Biochemist: The target is a polyketide biosynthesis acyl carrier protein from Actinomycetes: MNQVEQAVRAAIVEILPDLPAAEITRDKSLRDLGADSVDRVEIISLLLHRLERAEPISNFAHIPDIGALIEHLSRGNS

The starting binder is a nanobody, numbered sequentially along its chain: DVQLQASGGGSVQAGGSLRLSCVASQNISSFLTLGWYRQVPGSQRERVALIGGDSITYAGSVEGRFTISRDNAKNSIYLQMNNLKPEDSAVYYCRAFGGGVYWGQGTQVTVSS

Predicted structure:
């Protein structure tokens, strides 16, 4: 599991602490995992902070699932 | 190293009111979200009220009865709880989010019927 994927999984669990880690699969969206709009903003903000990325949260509005999220955040960092 | 201190809990009869306070060790305007959560023994913490930017959100069960507010000059957030019900009994936690998740210690609210 790469560093970006580990960061994504950790952020999701931190914001949704009751979510079993096994439920986090690349084909699911944050909404599928039970994240409401506030949860999604917090997850993205935490990732941008921790991965030291300077991009607007609106860039994430079109990302359909966790796999695409990992790929987006991996661009330019691997 | 953000520290949050919650206070104002206590015992009250159903229909009564309480006001919770939470004081932060740093400027609260730097956080993305500020909120109150509650937990009964054996259950998960649930979000009760949240301030994010200019937006305020409430759990459906408390909407119309609870009001979250903030005072940036005092580095404080508040929860005004009116028309309290026995099901509102819980430990209430304040929470700040920005760069990380920070929790206050709980303050017990007990509503007797």
């Amino acid at each position: 599991m790469n560093q970006v994927e580990q960061a994504v999984r950790a952020a999701i669990v931190e914001i949704l602490p009751d979510l079993p880690a096994a439920e986090i699969t690349r084909d699911k969206s944050l909404r599928d995992l039970g994240a409401d709009s506030v949860d999604r903003v917090e997850i993205i903000s935490l990732l941008l902070h921790r991965l030291e990325r300077a991009e607007p949260i609106s860039n994430f509005a079109h990302i359909p699932d966790i796999g695409a999220l990992i790929e987006h955040l991996s661009r330019g960092n691997s | 190293d953000v520290q949050l201190q919650a206070s104002g809990g206590g015992s009250v009869q159903a229909g009564g009111s309480l006001r919770l306070s939470c004081v932060a060790s740093q400027n609260i305007s730097s956080f993305l979200t500020l909120g109150w959560y509650r937990q009964v023994p054996g259950s998960q913490r649930e979000r009760v009220a949240l301030i994010g930017g200019d937006s305020i959100t409430y759990a459906g069960s408390v909407e119309g009865r609870f009001t979250i507010s903030r005072d940036n000059a005092k580095n404080s957030i508040y929860l005004q709880m009116n028309n309290l019900k026995p099901e509102d009994s819980a430990v209430y936690y304040c929470r700040a989010f920005g760069g990380g998740v920070y929790w206050g210690q709980g303050t017990q609210v007990t509503v007797s019927s």

Where do they meet?

Structural biologist: The site spans the target's helical residues Glu14, Ile15, Val38, Asp39, Glu42, Ser45, Leu46, His49 and Arg50, plus Asp18 and Asp36 in loops. The binder's CDR3 sits against Glu14, Ile15, Glu42 and Leu46, while its framework Arg47 forms salt bridges with Asp36 and Asp39. Every structure and effect here comes from a computer model's assessment of the interface, not from measurement.

Biochemist: The first candidate is R95S. What does that arginine do?

Structural biologist: Arg95, in the binder's CDR3, forms a salt bridge with the target's Glu42. With serine, computed binding goes down, and no reliable pose emerges. Serine is probably too short to reach the carboxylate, and it has no charge to offer.

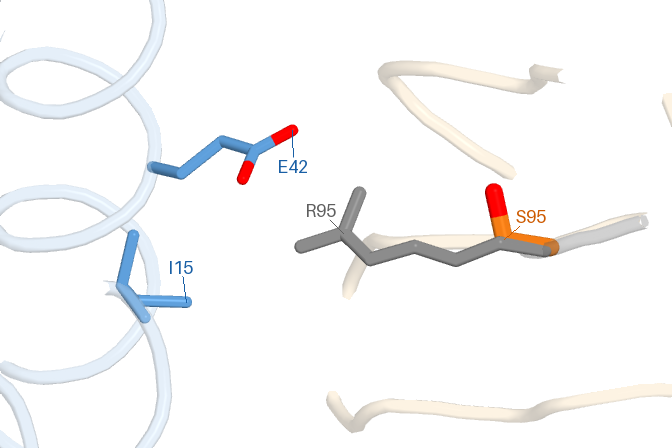
R95S laid onto the earlier pose, with the old side chain gray, the new one orange, and the target's Ile15 and Glu42 blue. The close-ups each come from a single predicted structure, whose polar contacts are dashed; the text counts only contacts that most of the models share.

Biochemist: What about T33S+G99W?

Structural biologist: Thr33 in CDR1 hydrogen-bonds to the target's Glu42, and Gly99 in CDR3 grazes Leu46 and His49. Computed binding goes up, making this the running best. Trp99 rests against His49, while Ser33 only brushes Glu42. The binder's Arg45 gains a salt bridge to the target's Asp18, though its Leu50 leaves Val38. The added contacts may help, but neither substitution can be credited alone.

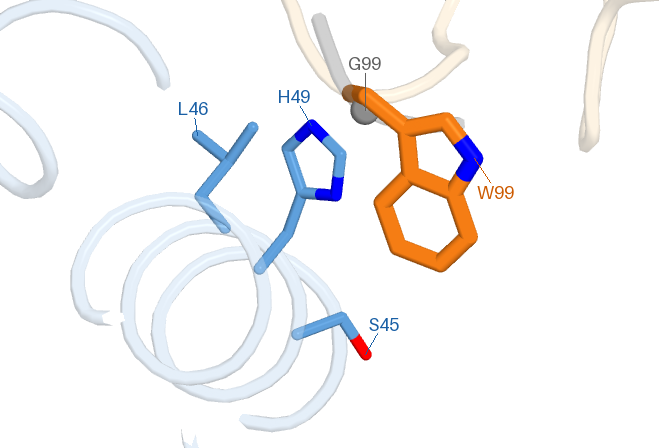
G99W with the target's Ser45, Leu46 and His49.

Biochemist: And R95N+G100A on that design?

Structural biologist: Arg95 pairs with the target's Glu42, and Gly100 in CDR3 lightly touches Leu46 and Arg50. Computed binding goes down sharply, with no dependable pose. Neutral asparagine cannot replace the salt bridge, which may be explanation enough, so alanine's effect stays unknown.

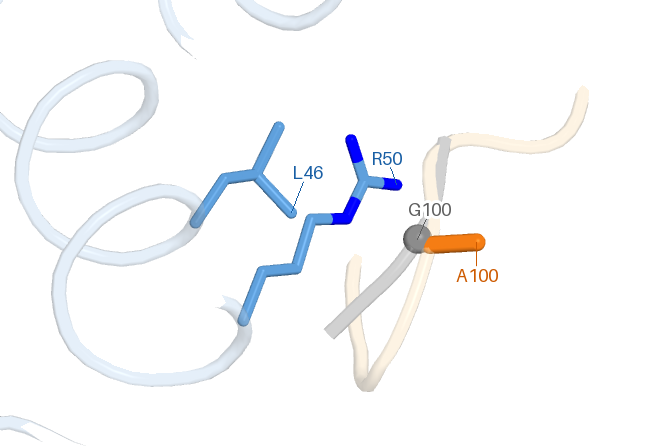
G100A laid onto the earlier pose, near the target's Leu46 and Arg50.

Biochemist: How does R95K+F97S fare?

Structural biologist: Besides the Glu42 partner, this changes Phe97 in CDR3, which lies against the target's Ile15, Glu42 and Leu46. Computed binding falls a long way, and the binder finds no convincing placement. Lysine keeps the charge, but serine gives up a large hydrophobic surface, so we can't tell whether lysine alone would serve.

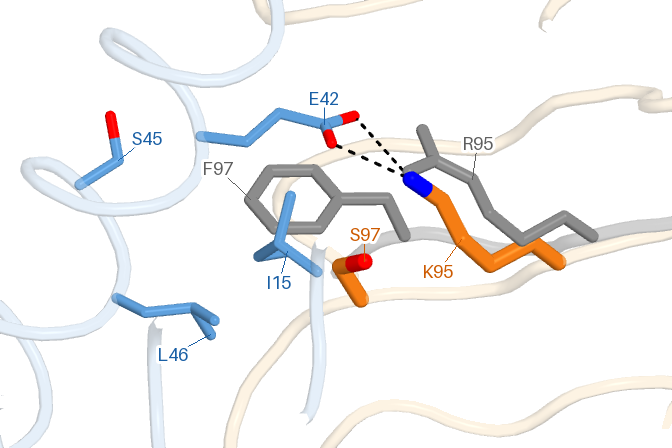
R95K+F97S with the target's Ile15, Glu42, Ser45 and Leu46.

Biochemist: What happens with R95M+W99Q?

Structural biologist: The old residues bridge to the target's Glu42 and lean on His49, respectively. There is a large drop in computed binding, and the pose is uncertain. Methionine is long but uncharged, so the missing salt bridge is a plausible cause, though glutamine's share is unresolved.

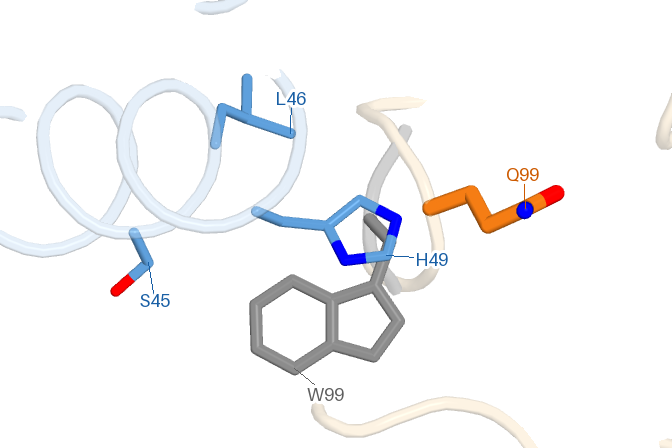
W99Q laid onto the earlier pose, near the target's Ser45, Leu46 and His49.

Biochemist: Take F97S+G100A.

Structural biologist: Phe97 covers the target's Ile15, Glu42 and Leu46, while Gly100 skims Leu46 and Arg50. Computed binding goes down steeply, without a trustworthy pose. Arg95 is still present, so it evidently isn't sufficient. I suspect the lost hydrophobic contact at 97, but alanine could also strain the loop.

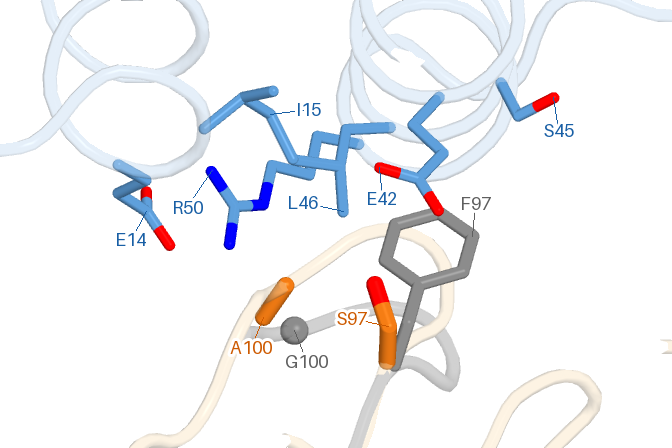
F97S+G100A laid onto the earlier pose, with the target's Glu14, Ile15, Glu42, Ser45, Leu46 and Arg50.

Biochemist: And F97L?

Structural biologist: That replaces the same ring over the target's Ile15, Glu42 and Leu46. Computed binding goes up by a large margin, and this becomes the running best. Leu97 keeps all three contacts, and Leu32 in the binder's CDR1 now settles against Ser45, Leu46 and His49. Framework contacts with the target's Pro17 and Asp18 are lost. The smaller, still hydrophobic side chain seems to let CDR1 close onto the helix.

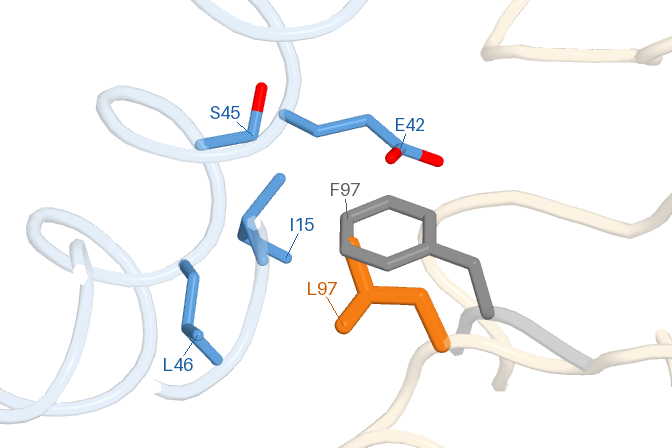
F97L with the target's Ile15, Glu42, Ser45 and Leu46.

Biochemist: From there, what does L97F+W99F do?

Structural biologist: Leu97 sits on the target's Ile15, Glu42 and Leu46. Trp99 now contacts His49 and Arg50, with a backbone hydrogen bond to the latter. The pair sends computed binding far down. Phe99 retains only His49, the framework contacts with Pro17 and Asp18 return, and Leu32 comes off the helix. That reverses the previous rearrangement, suggesting Phe97 is largely responsible.

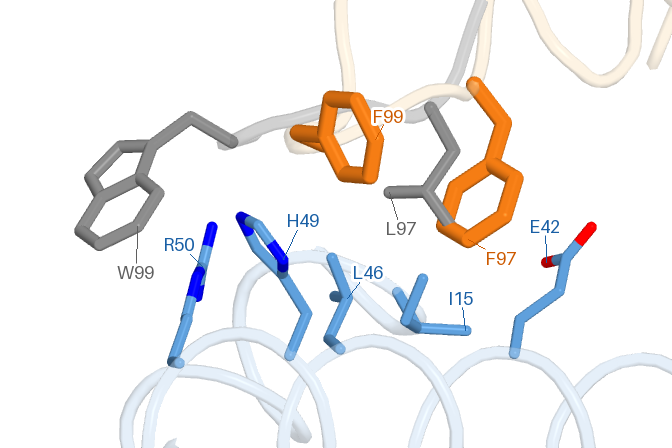
L97F+W99F with the target's Ile15, Glu42, Leu46, His49 and Arg50.

Biochemist: How about L97P?

Structural biologist: The leucine again starts out against the target's Ile15, Glu42 and Leu46. With proline, computed binding goes down heavily and no pose is credible. Proline has less reach, restricts the backbone and lacks an amide hydrogen, any of which could unsettle CDR3.

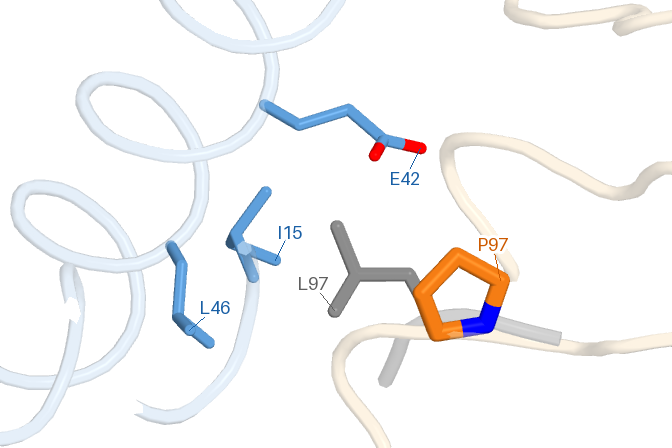
L97P laid onto the earlier pose, with the target's Ile15, Glu42 and Leu46.

Biochemist: Over in CDR1, what about L32F?

Structural biologist: Leu32 nestles against the target's Ser45, Leu46 and His49. Computed binding is much lower with phenylalanine. The ring touches the same three residues, but the binder's Val101 loses its backbone hydrogen bond to the target's Glu14. Extra bulk may nudge the binder out of position, although the contacts hardly explain so large a fall.

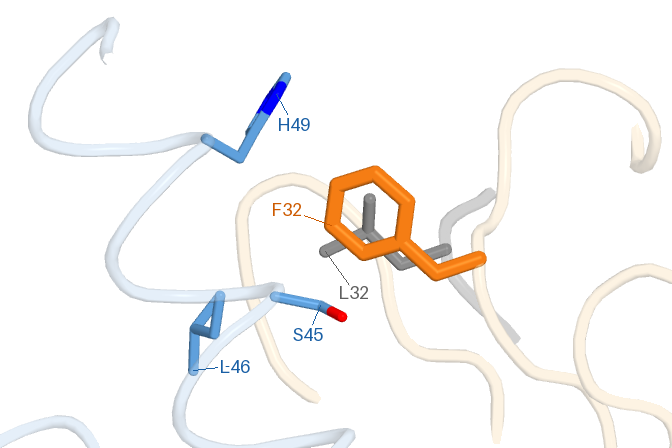
L32F with the target's Ser45, Leu46 and His49.

Biochemist: And G98Y?

Structural biologist: Gly98 in CDR3 makes only glancing contact with the target's Leu46 and His49. Computed binding goes up, so the tyrosine joins the running best. Its ring lies against His49, with no contacts lost elsewhere. It probably covers histidine surface that glycine, having no side chain, leaves exposed.

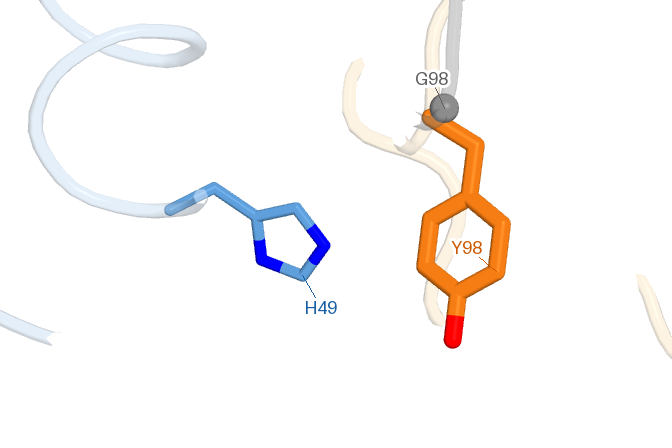
G98Y with the target's His49.

Biochemist: What comes of S33P+R95L?

Structural biologist: Both old residues hold the target's Glu42 in the running best, Ser33 by a hydrogen bond and Arg95 by its salt bridge. Computed binding plunges, leaving no reliable pose. Neither new side chain can donate a hydrogen bond, so the carboxylate would presumably face the binder without its polar partners.

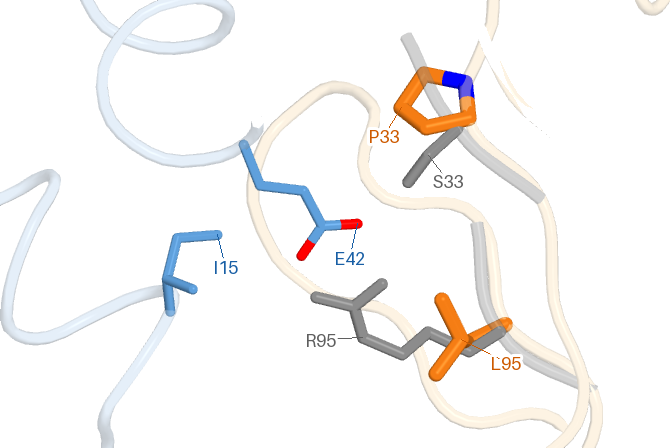
S33P+R95L laid onto the earlier pose, with the target's Ile15 and Glu42.

Biochemist: Consider L97V+Y98S.

Structural biologist: Leu97 spans the target's Ile15, Glu42 and Leu46, and Tyr98 covers His49. Here computed binding goes down a great deal. Val97 loses Ile15 and just brushes the other two, while Ser98 only skims Leu46 and His49. Val101's hydrogen bond to the target's Glu14 also goes. Both side chains look too short, though their effects can't be separated.

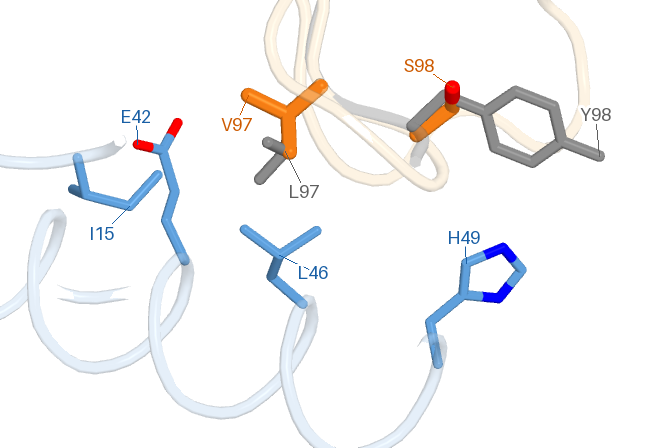
L97V+Y98S with the target's Ile15, Glu42, Leu46 and His49.

Biochemist: What does W99N do?

Structural biologist: Trp99 rests on the target's His49 and Arg50 and makes a backbone hydrogen bond with Arg50. Computed binding is essentially unchanged, and the running best keeps tryptophan. Asn99 gives up the packing but preserves the hydrogen bond. The big ring therefore seems dispensable, at least with Tyr98 already on His49.

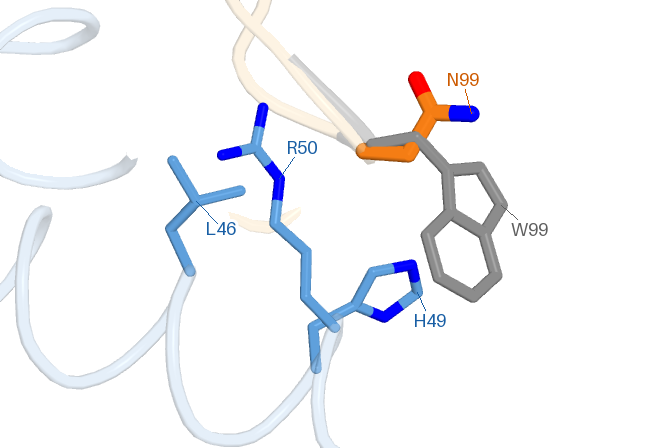
W99N with the target's Leu46, His49 and Arg50.

Biochemist: And L97N+W99L?

Structural biologist: Leu97 contacts the target's Ile15, Glu42 and Leu46, and Trp99 contacts His49 and Arg50. A steep fall in computed binding follows, with no settled pose. Since position 99 can do without its ring, Asn97 is the likelier cause. It is close to leucine in size but puts a polar amide against hydrophobic side chains.

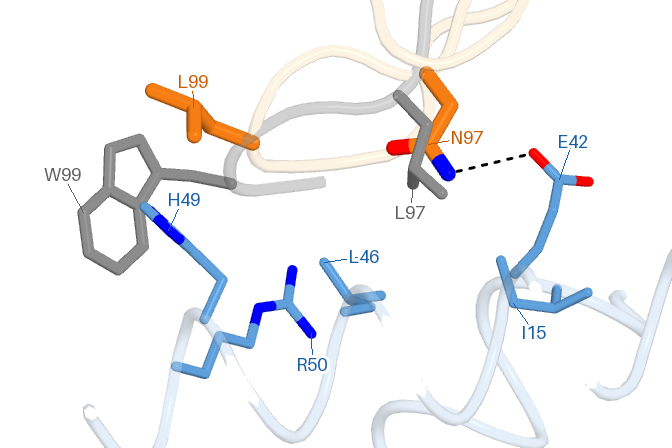
L97N+W99L with the target's Ile15, Glu42, Leu46, His49 and Arg50.

Biochemist: How does L97Y+Y98F come out?

Structural biologist: These change the residue over the target's Ile15, Glu42 and Leu46 and its neighbor on His49. Computed binding goes down markedly. The pose shifts: Tyr97 only grazes its three partners, Phe98 has no consistent contact, and Leu32 leaves the helix as the framework gains contacts with the target's Pro17 and Asp18. This resembles the Phe97 arrangement, so bulk at 97 is my main suspect.

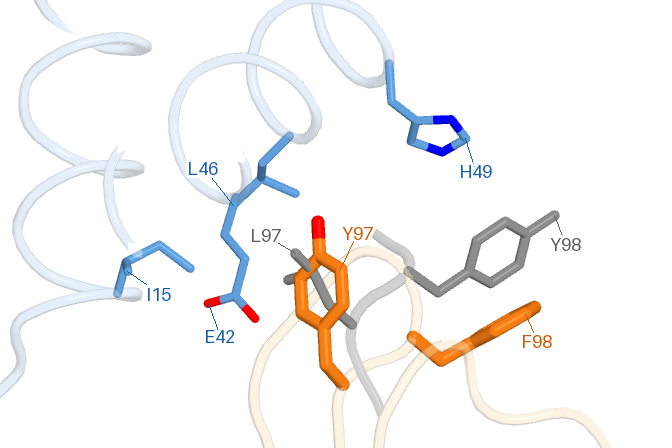
L97Y+Y98F with the target's Ile15, Glu42, Leu46 and His49.

Biochemist: What about L32Y?

Structural biologist: Leu32 lies on the target's Ser45, Leu46 and His49. Tyrosine brings computed binding far down. It gains a hydrogen bond to His49 but loses Leu46, while Leu97 loses Ile15 and Tyr98 loses His49. As with phenylalanine, a ring here seems to disturb CDR3, and the new hydrogen bond doesn't compensate.

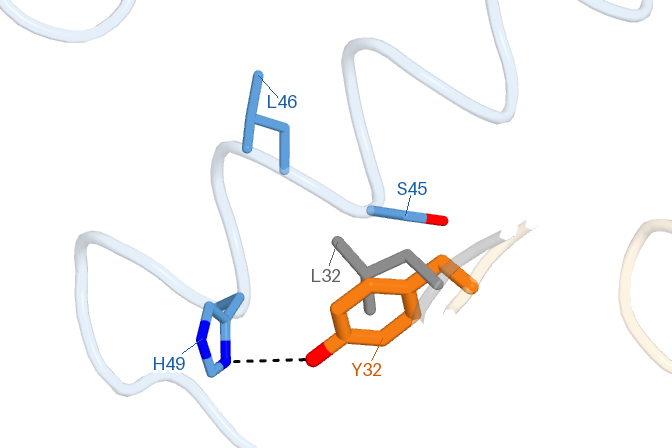
L32Y with the target's Ser45, Leu46 and His49.

Biochemist: And Y98V?

Structural biologist: Tyr98 lies against the target's His49. With valine, computed binding goes down. Val98 makes only faint contact with Leu46 and His49, much as glycine does. A short hydrophobic side chain apparently can't cover the histidine as tyrosine can.

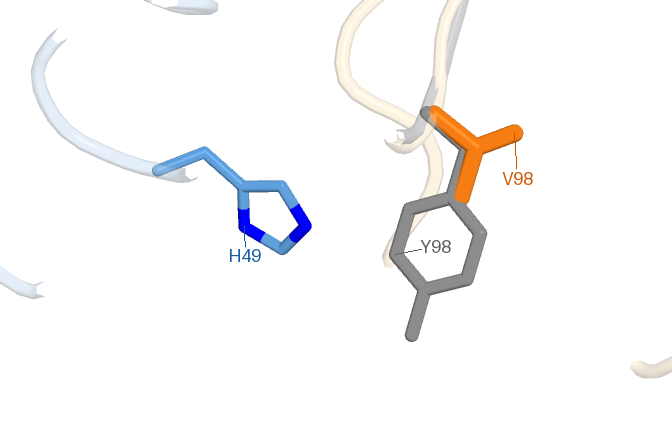
Y98V with the target's His49.

Biochemist: What happens with L97A?

Structural biologist: Leu97 reaches the target's Ile15, Glu42 and Leu46. Computed binding drops drastically with alanine, and no convincing pose remains. A lone methyl group probably leaves the space between Ile15 and Leu46 unfilled.

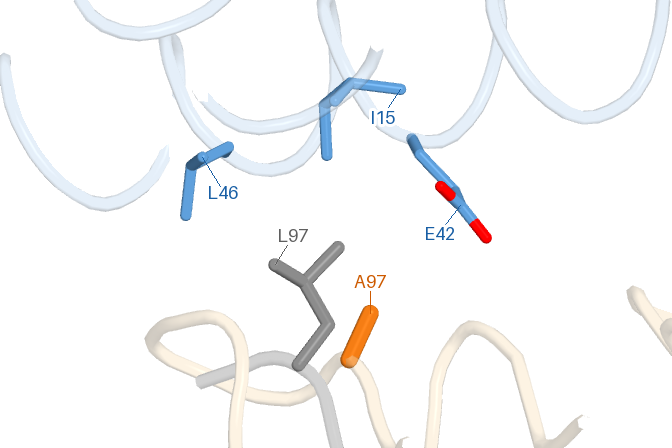
L97A laid onto the earlier pose, with the target's Ile15, Glu42 and Leu46.

Biochemist: Which design is best overall?

Structural biologist: The one carrying T33S+F97L+G98Y+G99W. Its interface is confidently predicted, and its computed binding is far above the starting design's. Its sequence is: DVQLQASGGGSVQAGGSLRLSCVASQNISSFLSLGWYRQVPGSQRERVALIGGDSITYAGSVEGRFTISRDNAKNSIYLQMNNLKPEDSAVYYCRALYWGVYWGQGTQVTVSS

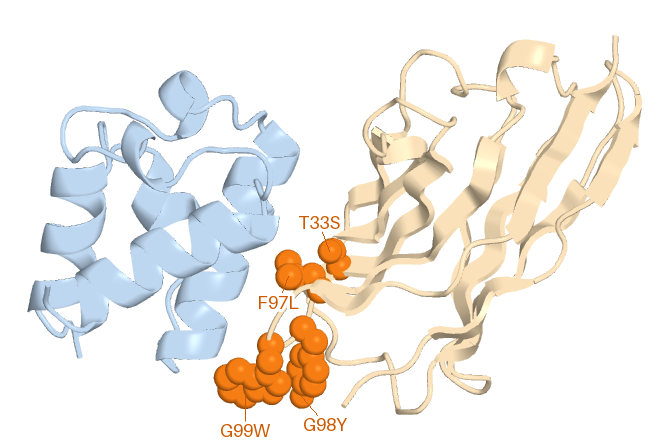
The whole final complex, with the target pale blue, the binder pale orange, and side chains that differ from the start as orange spheres.

Biochemist: So what does this target want from a binder?

Structural biologist: The predictions favor a charged partner for the target's Glu42 beside closely fitted hydrophobic contacts. The binder's Arg95 supplies the charge, supported by a hydrogen bond from Ser33. Every candidate lacking that arginine loses its pose, though only serine is tried alone. Leucine suits position 97, over the target's Ile15 and Leu46, and position 32, against Ser45, Leu46 and His49. Tyrosine at 98 adds useful contact with His49, while 99 accepts tryptophan or asparagine, both keeping a backbone hydrogen bond to Arg50.

Around that core, the binder's Arg47 pairs with Asp36 and Asp39, Gln44 bonds to Asp18, Thr57 touches Val38 and Val101 holds Glu14, though none of these is varied. The predictions argue against losing the charge at 95, aromatic rings at 32 or 97, small or polar residues or proline at 97, and short side chains at 98.